Student: The target is the IrrE N-terminal-like domain-containing protein from Lactobacillaceae, and the binder is a 64-residue minibinder.
Target sequence: MIYEQAEEACDYLLEKAQEYHIDVKWKHFSPYTPPGSSYEYHRVVMNLDWHNPKEFVFQLAHEISHVIHGDKGDVYYYHACFTGKESVEYKANVGAVKLLIPFYCQDTDIQCVNSANFMQAFHVPHYLSSVVSEEIKEYYAK
Starting binder: QLTFKELVDEIVEEAEEELGIELTEDDLDTIFQLIIEAKSKGEYSDDVEEEVKRFKEVYKKRNQ

Co-folded model of the target and the binder:
């Protein structure tokens, strides 16, 4: 169940990347080299050997969000920690939640949706719990 | 100061000259990851020569 859901989530995110003309590359690097992205190159580079593979889905969503947001001038790489609400990294984490919420909530009754289960399923950083709750609420208010 | 794109473009140009080859998209991805790795360790500088050296080491191992 976990592997199949994660594969489906990645396929969903890759379809989103295609919509924005983002080139996602899968490489083998040190287990401690985080994934990164560049707006100027419209490119995301993922590390298949990352030491915590349960983070792949959220990392992918995070890096795609950098490119969608037009975060230019540098290469960005994944941070799980809180960096302040004005930072590009915080905004990329919020963007990752926004990308994944429709995938998670589709075809599911609001009574069956649980923010804690979403965060556990995608290894969402704990400080984003209020963001996740608000995004679920907004999804069903449409 | 160089933007990330300008830095990468210079690394590619110098590596191609020194190796006598044309770099592929796969090679570009390797340069990306080496820069990201250095930044994540707090070891990064805008030193084209250093990044070219790192890339050449990876390239030679891959082609042995």
């Amino acid at each position: 169940m976990i592997y199949e859901q994660a594969e489906e989530a990645c396929d969903y995110l890759l379809e989103k990347a295609q919509e924005y003309h983002i080139d996602v590359k899968w490489k083998h690097f040190s287990p401690y080299t985080p994934p990164g992205s560049s707006y100027e190159y419209h490119r995301v580079v993922m590390n298949l050997d990352w030491h915590n593979p349960k983070e792949f889905v959220f990392q992918l969503a995070h890096e795609i969000s950098h490119v969608i947001h037009g975060d230019k001038g540098d290469v960005y790489y994944y941070h799980a920690c809180f960096t302040g609400k004005e930072s590009v990294e915080y905004k990329a984490n919020v963007g990752a939640v926004k990308l994944l919420i429709p995938f998670y909530c589709q075809d599911t009754d609001i009574q069956c949706v649980n923010s804690a289960n979403f965060m556990q399923a995608f290894h969402v950083p704990h400080y984003l719990s209020s963001v996740v709750s608000e995004e679920i609420k907004e999804y069903y208010a449409k | 100061q160089l933007t990330f794109k300008e830095l990468v473009d210079e690394i590619v140009e110098e590596a191609e000259e020194e190796l006598g080859i044309e770099l592929t998209e796969d090679d570009l991805d390797t340069i990306f990851q080496l820069i990201i790795e250095a930044k994540s360790k707090g070891e990064y500088s805008d030193d084209v020569e250093e990044e070219v050296k790192r890339f050449k080491e990876v390239y030679k191992k891959r082609n042995q």
How does the starting design sit?

Tutor: Mostly through its helix 2, with helix 1 alongside. Binder Phe32 packs on target Ser38, Tyr41, Arg43 and Val45, while binder Ile36 covers target Pro34, Gly36, Val75 and Tyr77. Binder Phe4, in helix 1, packs on target Ser38, Tyr41, Asp74 and Val75. Charges surround this core: binder Glu25 and Asp29 pair with target Arg43, binder Asp26 with target Lys27, and binder Lys39 with target Asp74. Both the structures and the effects of mutations are computed from modelled interfaces, not measured, so real binding remains unknown.

Student: Take D29N, in helix 2. Would it likely compromise the hold of the binder on the target?

Tutor: Yes, the predicted hold is plainly weaker, so the reference stays. Asp29 packs on target Lys25 and Lys27 and forms a salt bridge with target Arg43. Asn is similar in size but uncharged, which may suit these basic residues less well. The model gives no reliable placement for Asn29.

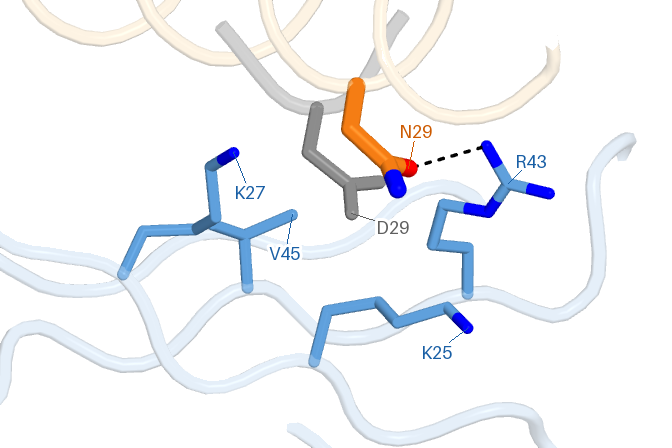
Close-up of D29N, with the old side chain gray, the new one orange, and target Lys25, Lys27, Arg43 and Val45 blue. In every panel, a dashed line is a polar contact in that particular model; the text goes by what most predictions agree on, which may be fewer bonds.

Student: And D29Y at the same position: does it make the binder stickier to the target?

Tutor: No, it is predicted to be far less sticky, and the reference is unchanged. Tyr replaces a small acid with a bulky, uncharged ring, probably a poor exchange beside target Lys25, Lys27 and Arg43. Its new contacts can't be read with confidence.

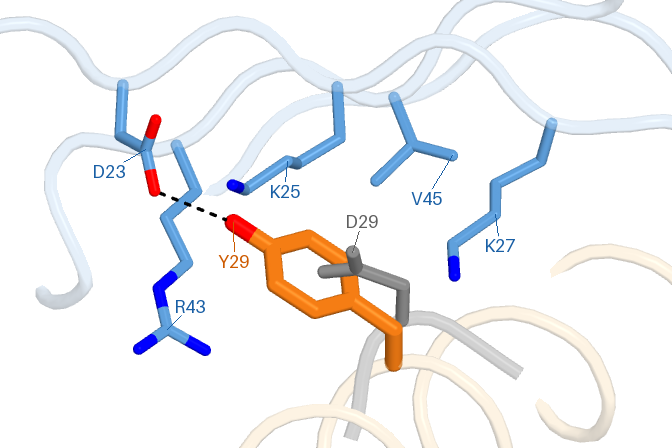
Close-up of D29Y near target Asp23, Lys25, Lys27, Arg43 and Val45.

Student: Next is D26G/L34Q/E37Q, all in helix 2. Does this variant show enhanced affinity over the reference?

Tutor: No, predicted affinity is plainly diminished, and the reference stays. Asp26 has a salt bridge with target Lys27, Leu34 only grazes target Phe29, and Glu37 packs on target Thr33. Gly has no side chain to replace that salt bridge, which may contribute. The new pose is uncertain, and the three effects can't be separated.

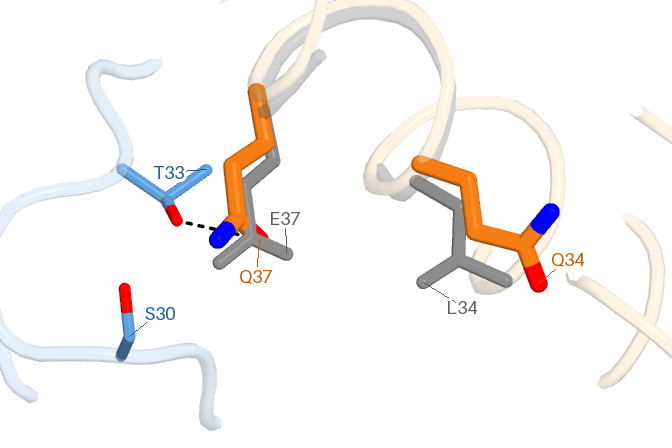
Close-up of L34Q and E37Q near target Ser30 and Thr33.

Student: Statement: F32M would impair recognition of the target. True?

Tutor: Not true; recognition is predicted to improve plainly, and Met32 joins the reference. Phe32 packs on target Ser38, Tyr41, Arg43 and Val45. Met32 keeps Ser38 and Val45, gives up Tyr41 and Arg43, and picks up Ser37 and Val75. Elsewhere, binder Phe4 gains a backbone-to-backbone hydrogen bond with target Gly73, and binder Glu37 gains one to target Thr33. Met is still large and nonpolar, so it probably suits the valines.

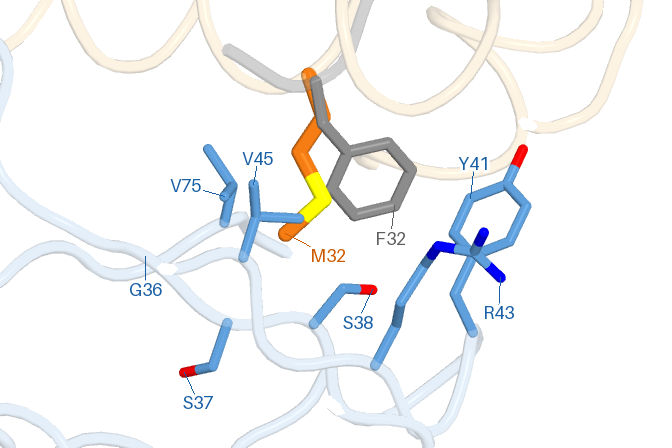
Close-up of F32M near target Gly36, Ser37, Ser38, Tyr41, Arg43, Val45 and Val75.

Student: Would D26H/D29L/L34H likely compromise the hold?

Tutor: Yes, severely, by prediction; the reference stays. Asp26 pairs with target Lys27, Asp29 now pairs with both Lys27 and Arg43, and Leu34 packs on target Phe29. The candidate removes two acids facing basic residues, a likely cost, though the mutations aren't tested apart. No trustworthy new pose emerges.

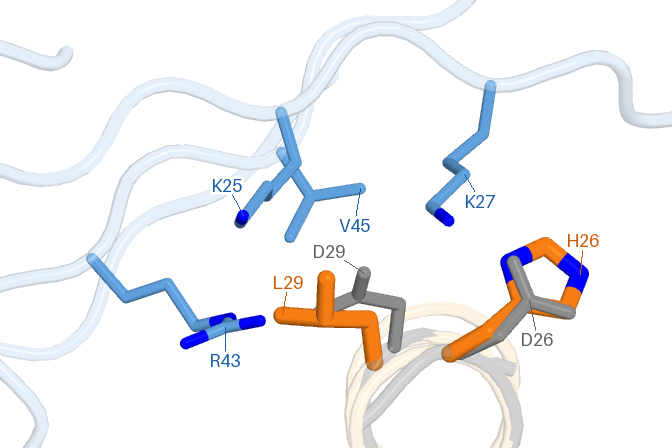
Close-up of D26H and D29L, laid onto the earlier design's pose, near target Lys25, Lys27, Arg43 and Val45.

Student: E22K reverses a charge in a binder loop. Is the binder stickier with it?

Tutor: No, about equally sticky by prediction, so the reference stays. Neither Glu22 nor Lys22 has a steady contact with the target, which probably explains why the swap matters so little.

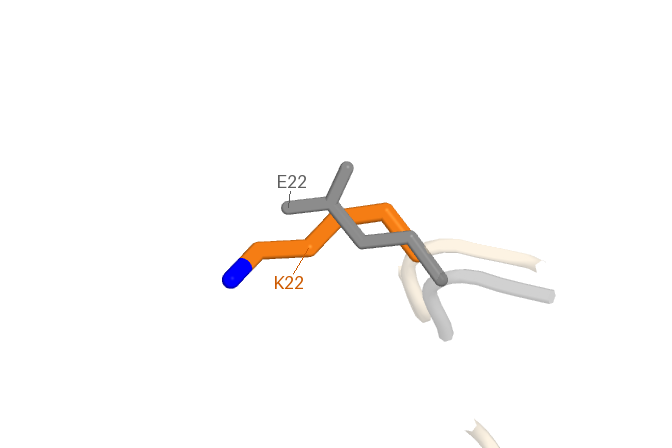
Close-up of E22K, with no target residue close enough to be drawn.

Student: D29N returns, now with Met32 in the reference. Does it show enhanced affinity this time?

Tutor: No, predicted affinity is strongly diminished, and Asp29 stays. In this reference, Asp29 packs on target Lys25 and Lys27 and has salt bridges with Lys27 and Arg43. The neutral Asn probably forfeits some of that attraction, but its own contacts are not modelled reliably.

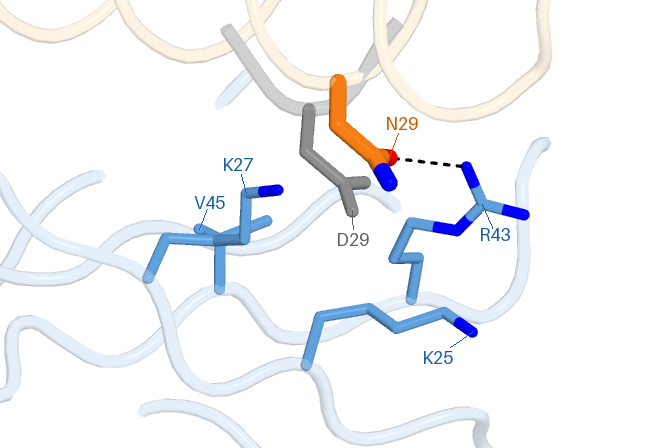
Close-up of D29N in the Met32 background, near target Lys25, Lys27, Arg43 and Val45.

Student: Statement: F4P/Q33Y/E37R would impair recognition. True?

Tutor: True, recognition is predicted to be badly impaired, and the reference stays. Phe4 packs on target Ser38, Tyr41, Asp74 and Val75, besides its backbone bond with Gly73. Gln33 packs on target Lys27, Phe29 and Val45, and Glu37 hydrogen-bonds to target Ser30 and Thr33. Pro lacks Phe4's aromatic ring, a plausible loss, but the blame can't be divided among the three. The variant's pose is unclear.

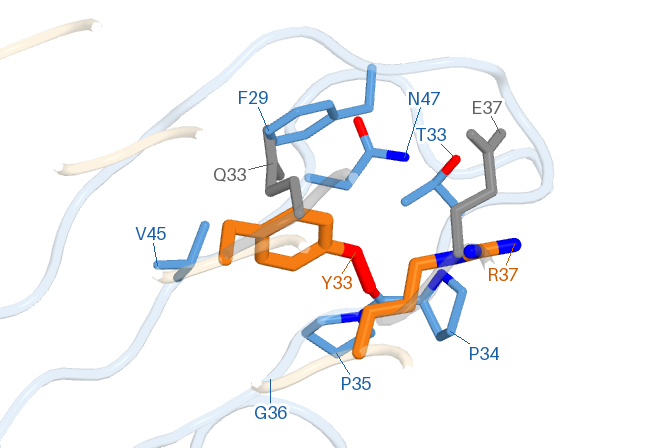
Close-up of Q33Y and E37R near target Phe29, Thr33, Pro34, Pro35, Gly36, Val45 and Asn47.

Student: Would V8M/E25D/L28F likely compromise the hold?

Tutor: Unlikely; the hold is predicted to tighten plainly, and all three mutations enter the reference. Met8, in helix 1, still packs on target Tyr41. In helix 2, Asp25 keeps the salt bridge with target Arg43 and adds one with Lys25, despite lying close to the like-charged target Asp23. Phe28 keeps Leu28's contact with target Tyr41 and adds Arg43. The larger aromatic side chain may help, but the gain belongs to the set.

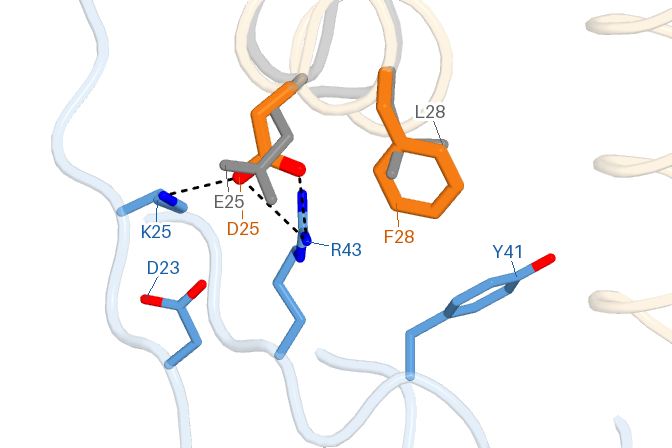
Close-up of E25D and L28F near target Asp23, Lys25, Tyr41 and Arg43.

Student: Does K5W/K39R/S40D make the binder stickier?

Tutor: No, far less sticky by prediction; the reference stays. Lys5 packs on target Tyr41. Lys39 pairs with target Asp74 and packs on Val75 and Tyr77, while Ser40 packs on target Pro34 and Tyr77. K39R preserves the positive charge, but S40D puts a negative one beside Pro34 and Tyr77, perhaps unfavorably. The combination has no dependable pose to settle the matter.

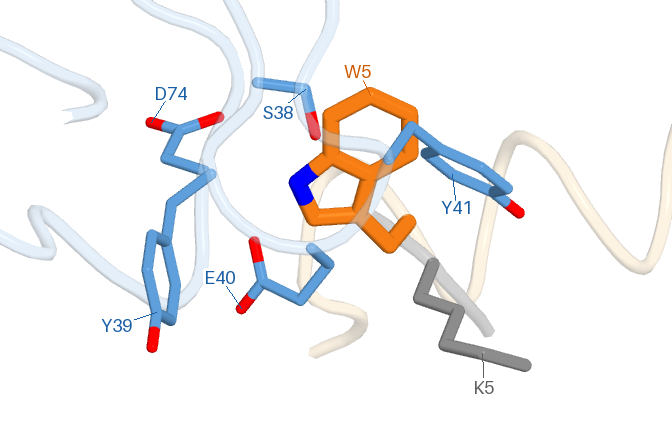
Close-up of K5W, laid onto the earlier design's pose, near target Ser38, Tyr39, Glu40, Tyr41 and Asp74.

Student: Does Q33D/L34M/K39I show enhanced affinity over the reference?

Tutor: No, it is strongly diminished by prediction, and nothing is carried forward. Gln33 packs on target Lys27, Phe29 and Val45, Leu34 on Phe29, and Lys39 pairs with target Asp74. Ile cannot form that salt bridge, one likely cost among three joined mutations. The new contacts remain unresolved.

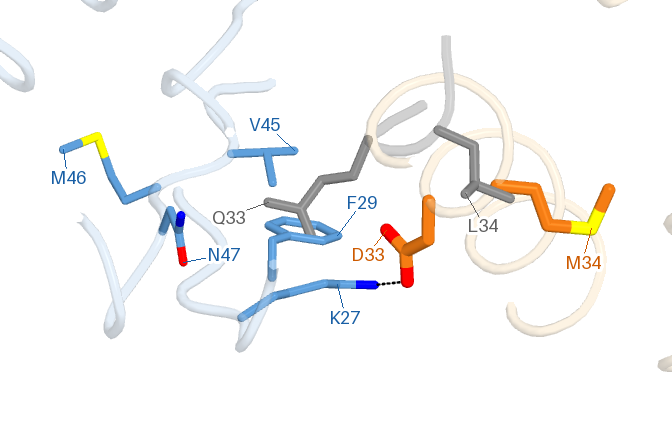
Close-up of Q33D and L34M near target Lys27, Phe29, Val45, Met46 and Asn47.

Student: Statement: D25F/D26K/I35Q would impair recognition. True?

Tutor: True, with a large predicted loss; the reference stays. Asp25 pairs with target Lys25 and Arg43, and Asp26 with target Lys27, whereas Ile35 scarcely reaches target Val75. Removing one acid and reversing another probably works against this basic patch, although the model can't place the new side chains confidently.

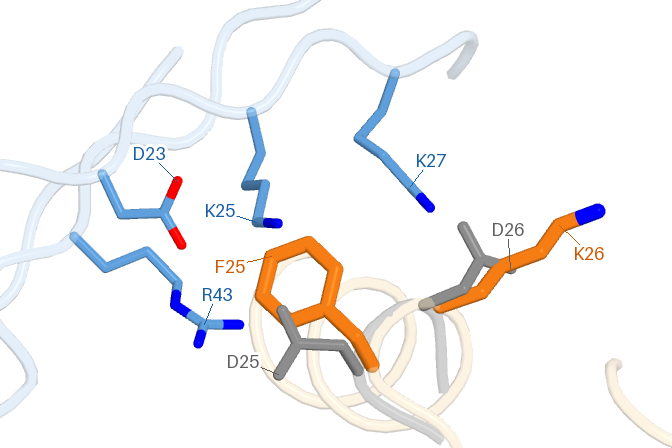
Close-up of D25F and D26K, laid onto the earlier design's pose, near target Asp23, Lys25, Lys27 and Arg43.

Student: Now Q33L alone. Would it likely compromise the hold?

Tutor: Unlikely; the hold is predicted to tighten plainly, and Leu33 joins the reference. Gln33 and Leu33 both pack on target Lys27, Phe29 and Val45, but nonpolar Leu probably suits Phe29 and Val45 better. Elsewhere, binder Thr30 gains a hydrogen bond to target Lys27, and binder Lys39's backbone gains one to target Tyr77. Less helpfully, binder Arg62 comes near the like-charged Lys27.

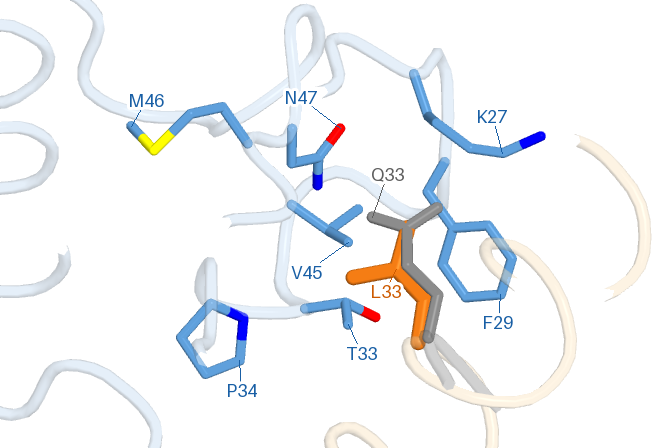
Close-up of Q33L near target Lys27, Phe29, Thr33, Pro34, Val45, Met46 and Asn47.

Student: Does S40L, near the end of helix 2, make it stickier?

Tutor: No, about equally sticky by prediction, so Ser40 stays. Both side chains pack on target Pro34 and Tyr77. Changes elsewhere may offset one another: binder Lys5's backbone gains a hydrogen bond to target Tyr41, while Lys39's backbone loses the one to Tyr77.

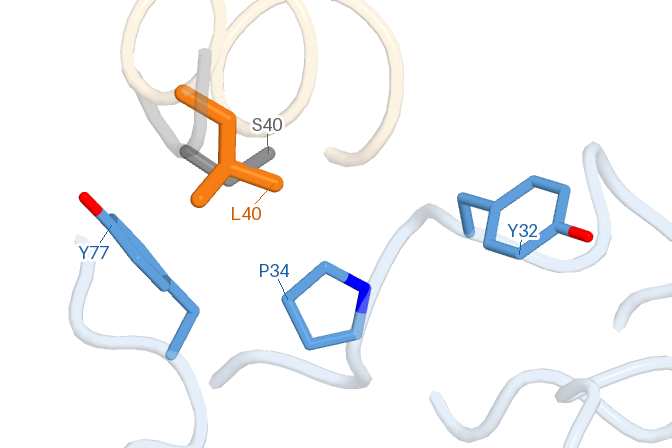
Close-up of S40L near target Tyr32, Pro34 and Tyr77.

Student: Does D29N/M32F/R62E show enhanced affinity over the reference?

Tutor: Yes, plainly enhanced by prediction, and all three are carried forward. Asn29 still packs on target Lys25, Lys27 and Val45, with a hydrogen bond to Arg43 replacing the salt bridge. Phe32 keeps Met32's contacts with target Ser37, Val45 and Val75 and adds Gly36 and Ser38. Glu62, in helix 3, has no steady contact, but Arg62's like charge near target Lys27 is gone. The broader nonpolar contact of Phe32 may outweigh the charge lost at position 29, though only the set is tested.

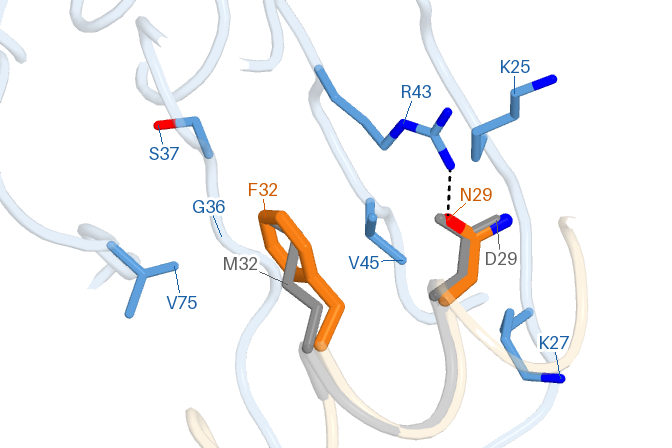
Close-up of D29N and M32F near target Lys25, Lys27, Gly36, Ser37, Arg43, Val45 and Val75.

Student: Statement: K5V/D25W/I36F would impair recognition. True?

Tutor: True, recognition is predicted to be badly impaired; the reference stays. Val5 still packs on target Glu40 and Tyr41 but loses the backbone hydrogen bond to Tyr41. Trp25 hardly meets target Lys25 and Arg43, where Asp25 has salt bridges. Phe36 gains target Phe29, Pro35 and Val45 but loses Pro34. Elsewhere, binder Phe4 loses Ser38 and its bond with Gly73, and Asp9 loses its hydrogen bond to Tyr41. Those losses probably outweigh Phe36's gains.

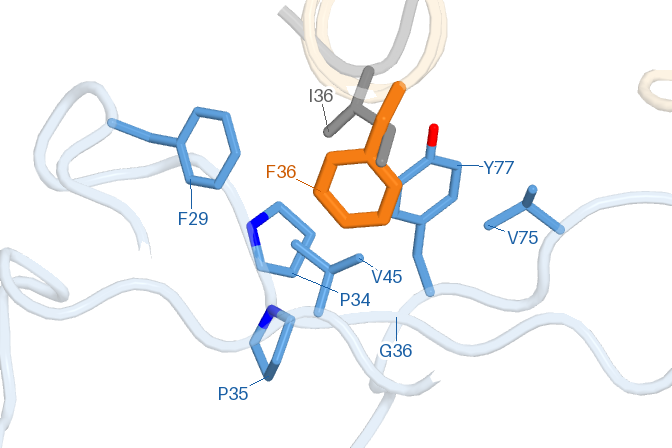
Close-up of I36F, with the old binder laid onto the new pose, near target Phe29, Pro34, Pro35, Gly36, Val45, Val75 and Tyr77.

Student: Would E10R/K53E/E57K likely compromise the hold?

Tutor: Unlikely; the hold is predicted to stay about the same, and the reference is kept. Position 10 is in helix 1, and 53 and 57 are in helix 3. None has a steady target contact before or after, so these charge changes probably have little to act on.

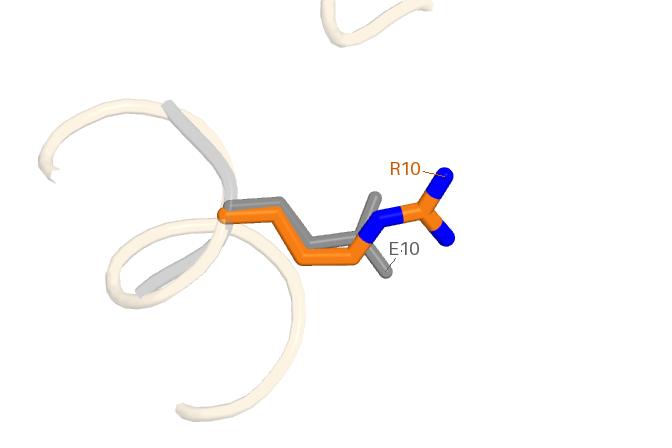
Close-up of E10R, with no target residue close enough to be drawn.

Student: Which design finishes as the overall best?

Tutor: The reference completed by D29N/M32F/R62E, predicted to be far better than the start.
Final binder: QLTFKELMDEIVEEAEEELGIELTDDDFNTIFLLIIEAKSKGEYSDDVEEEVKRFKEVYKKENQ

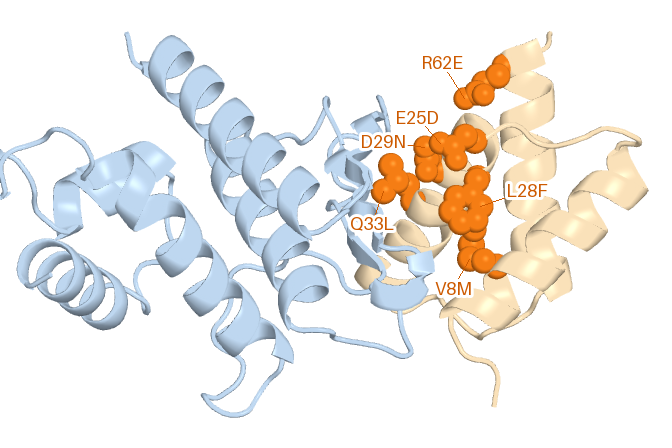
The whole final complex, with the target pale blue, the binder pale orange, and the side chains that differ from the start shown as orange spheres.

Student: So what does this target want from a binder?

Tutor: The predictions favor a nonpolar strip along helix 2. Position 33 gives the clearest lesson: Leu beats Gln on its own against target Phe29 and Val45. Position 32 wants a large nonpolar side chain; Met improves on Phe early, yet Phe returns within a later winning set. Phe28 also arrives in a winning set, and Ile36 and helix 1's Phe4 hold broad contacts worth keeping.

Around that strip, charge should complement the target. Acids at 25 and 26 face target Lys25, Lys27 and Arg43, and Lys39 faces target Asp74. Candidates that remove these charges do worse, though always alongside other mutations. Position 29 depends on its surroundings: Asn loses twice alone but belongs to the final winning set, while bulky Tyr fares far worse alone.

Avoid trading the acids for bulky or basic groups, or disturbing Phe4. Position 40 tolerates Ser or Leu, but Asp appears only in a losing set. Charge swaps at positions without steady contacts, such as 22, offer little predicted benefit.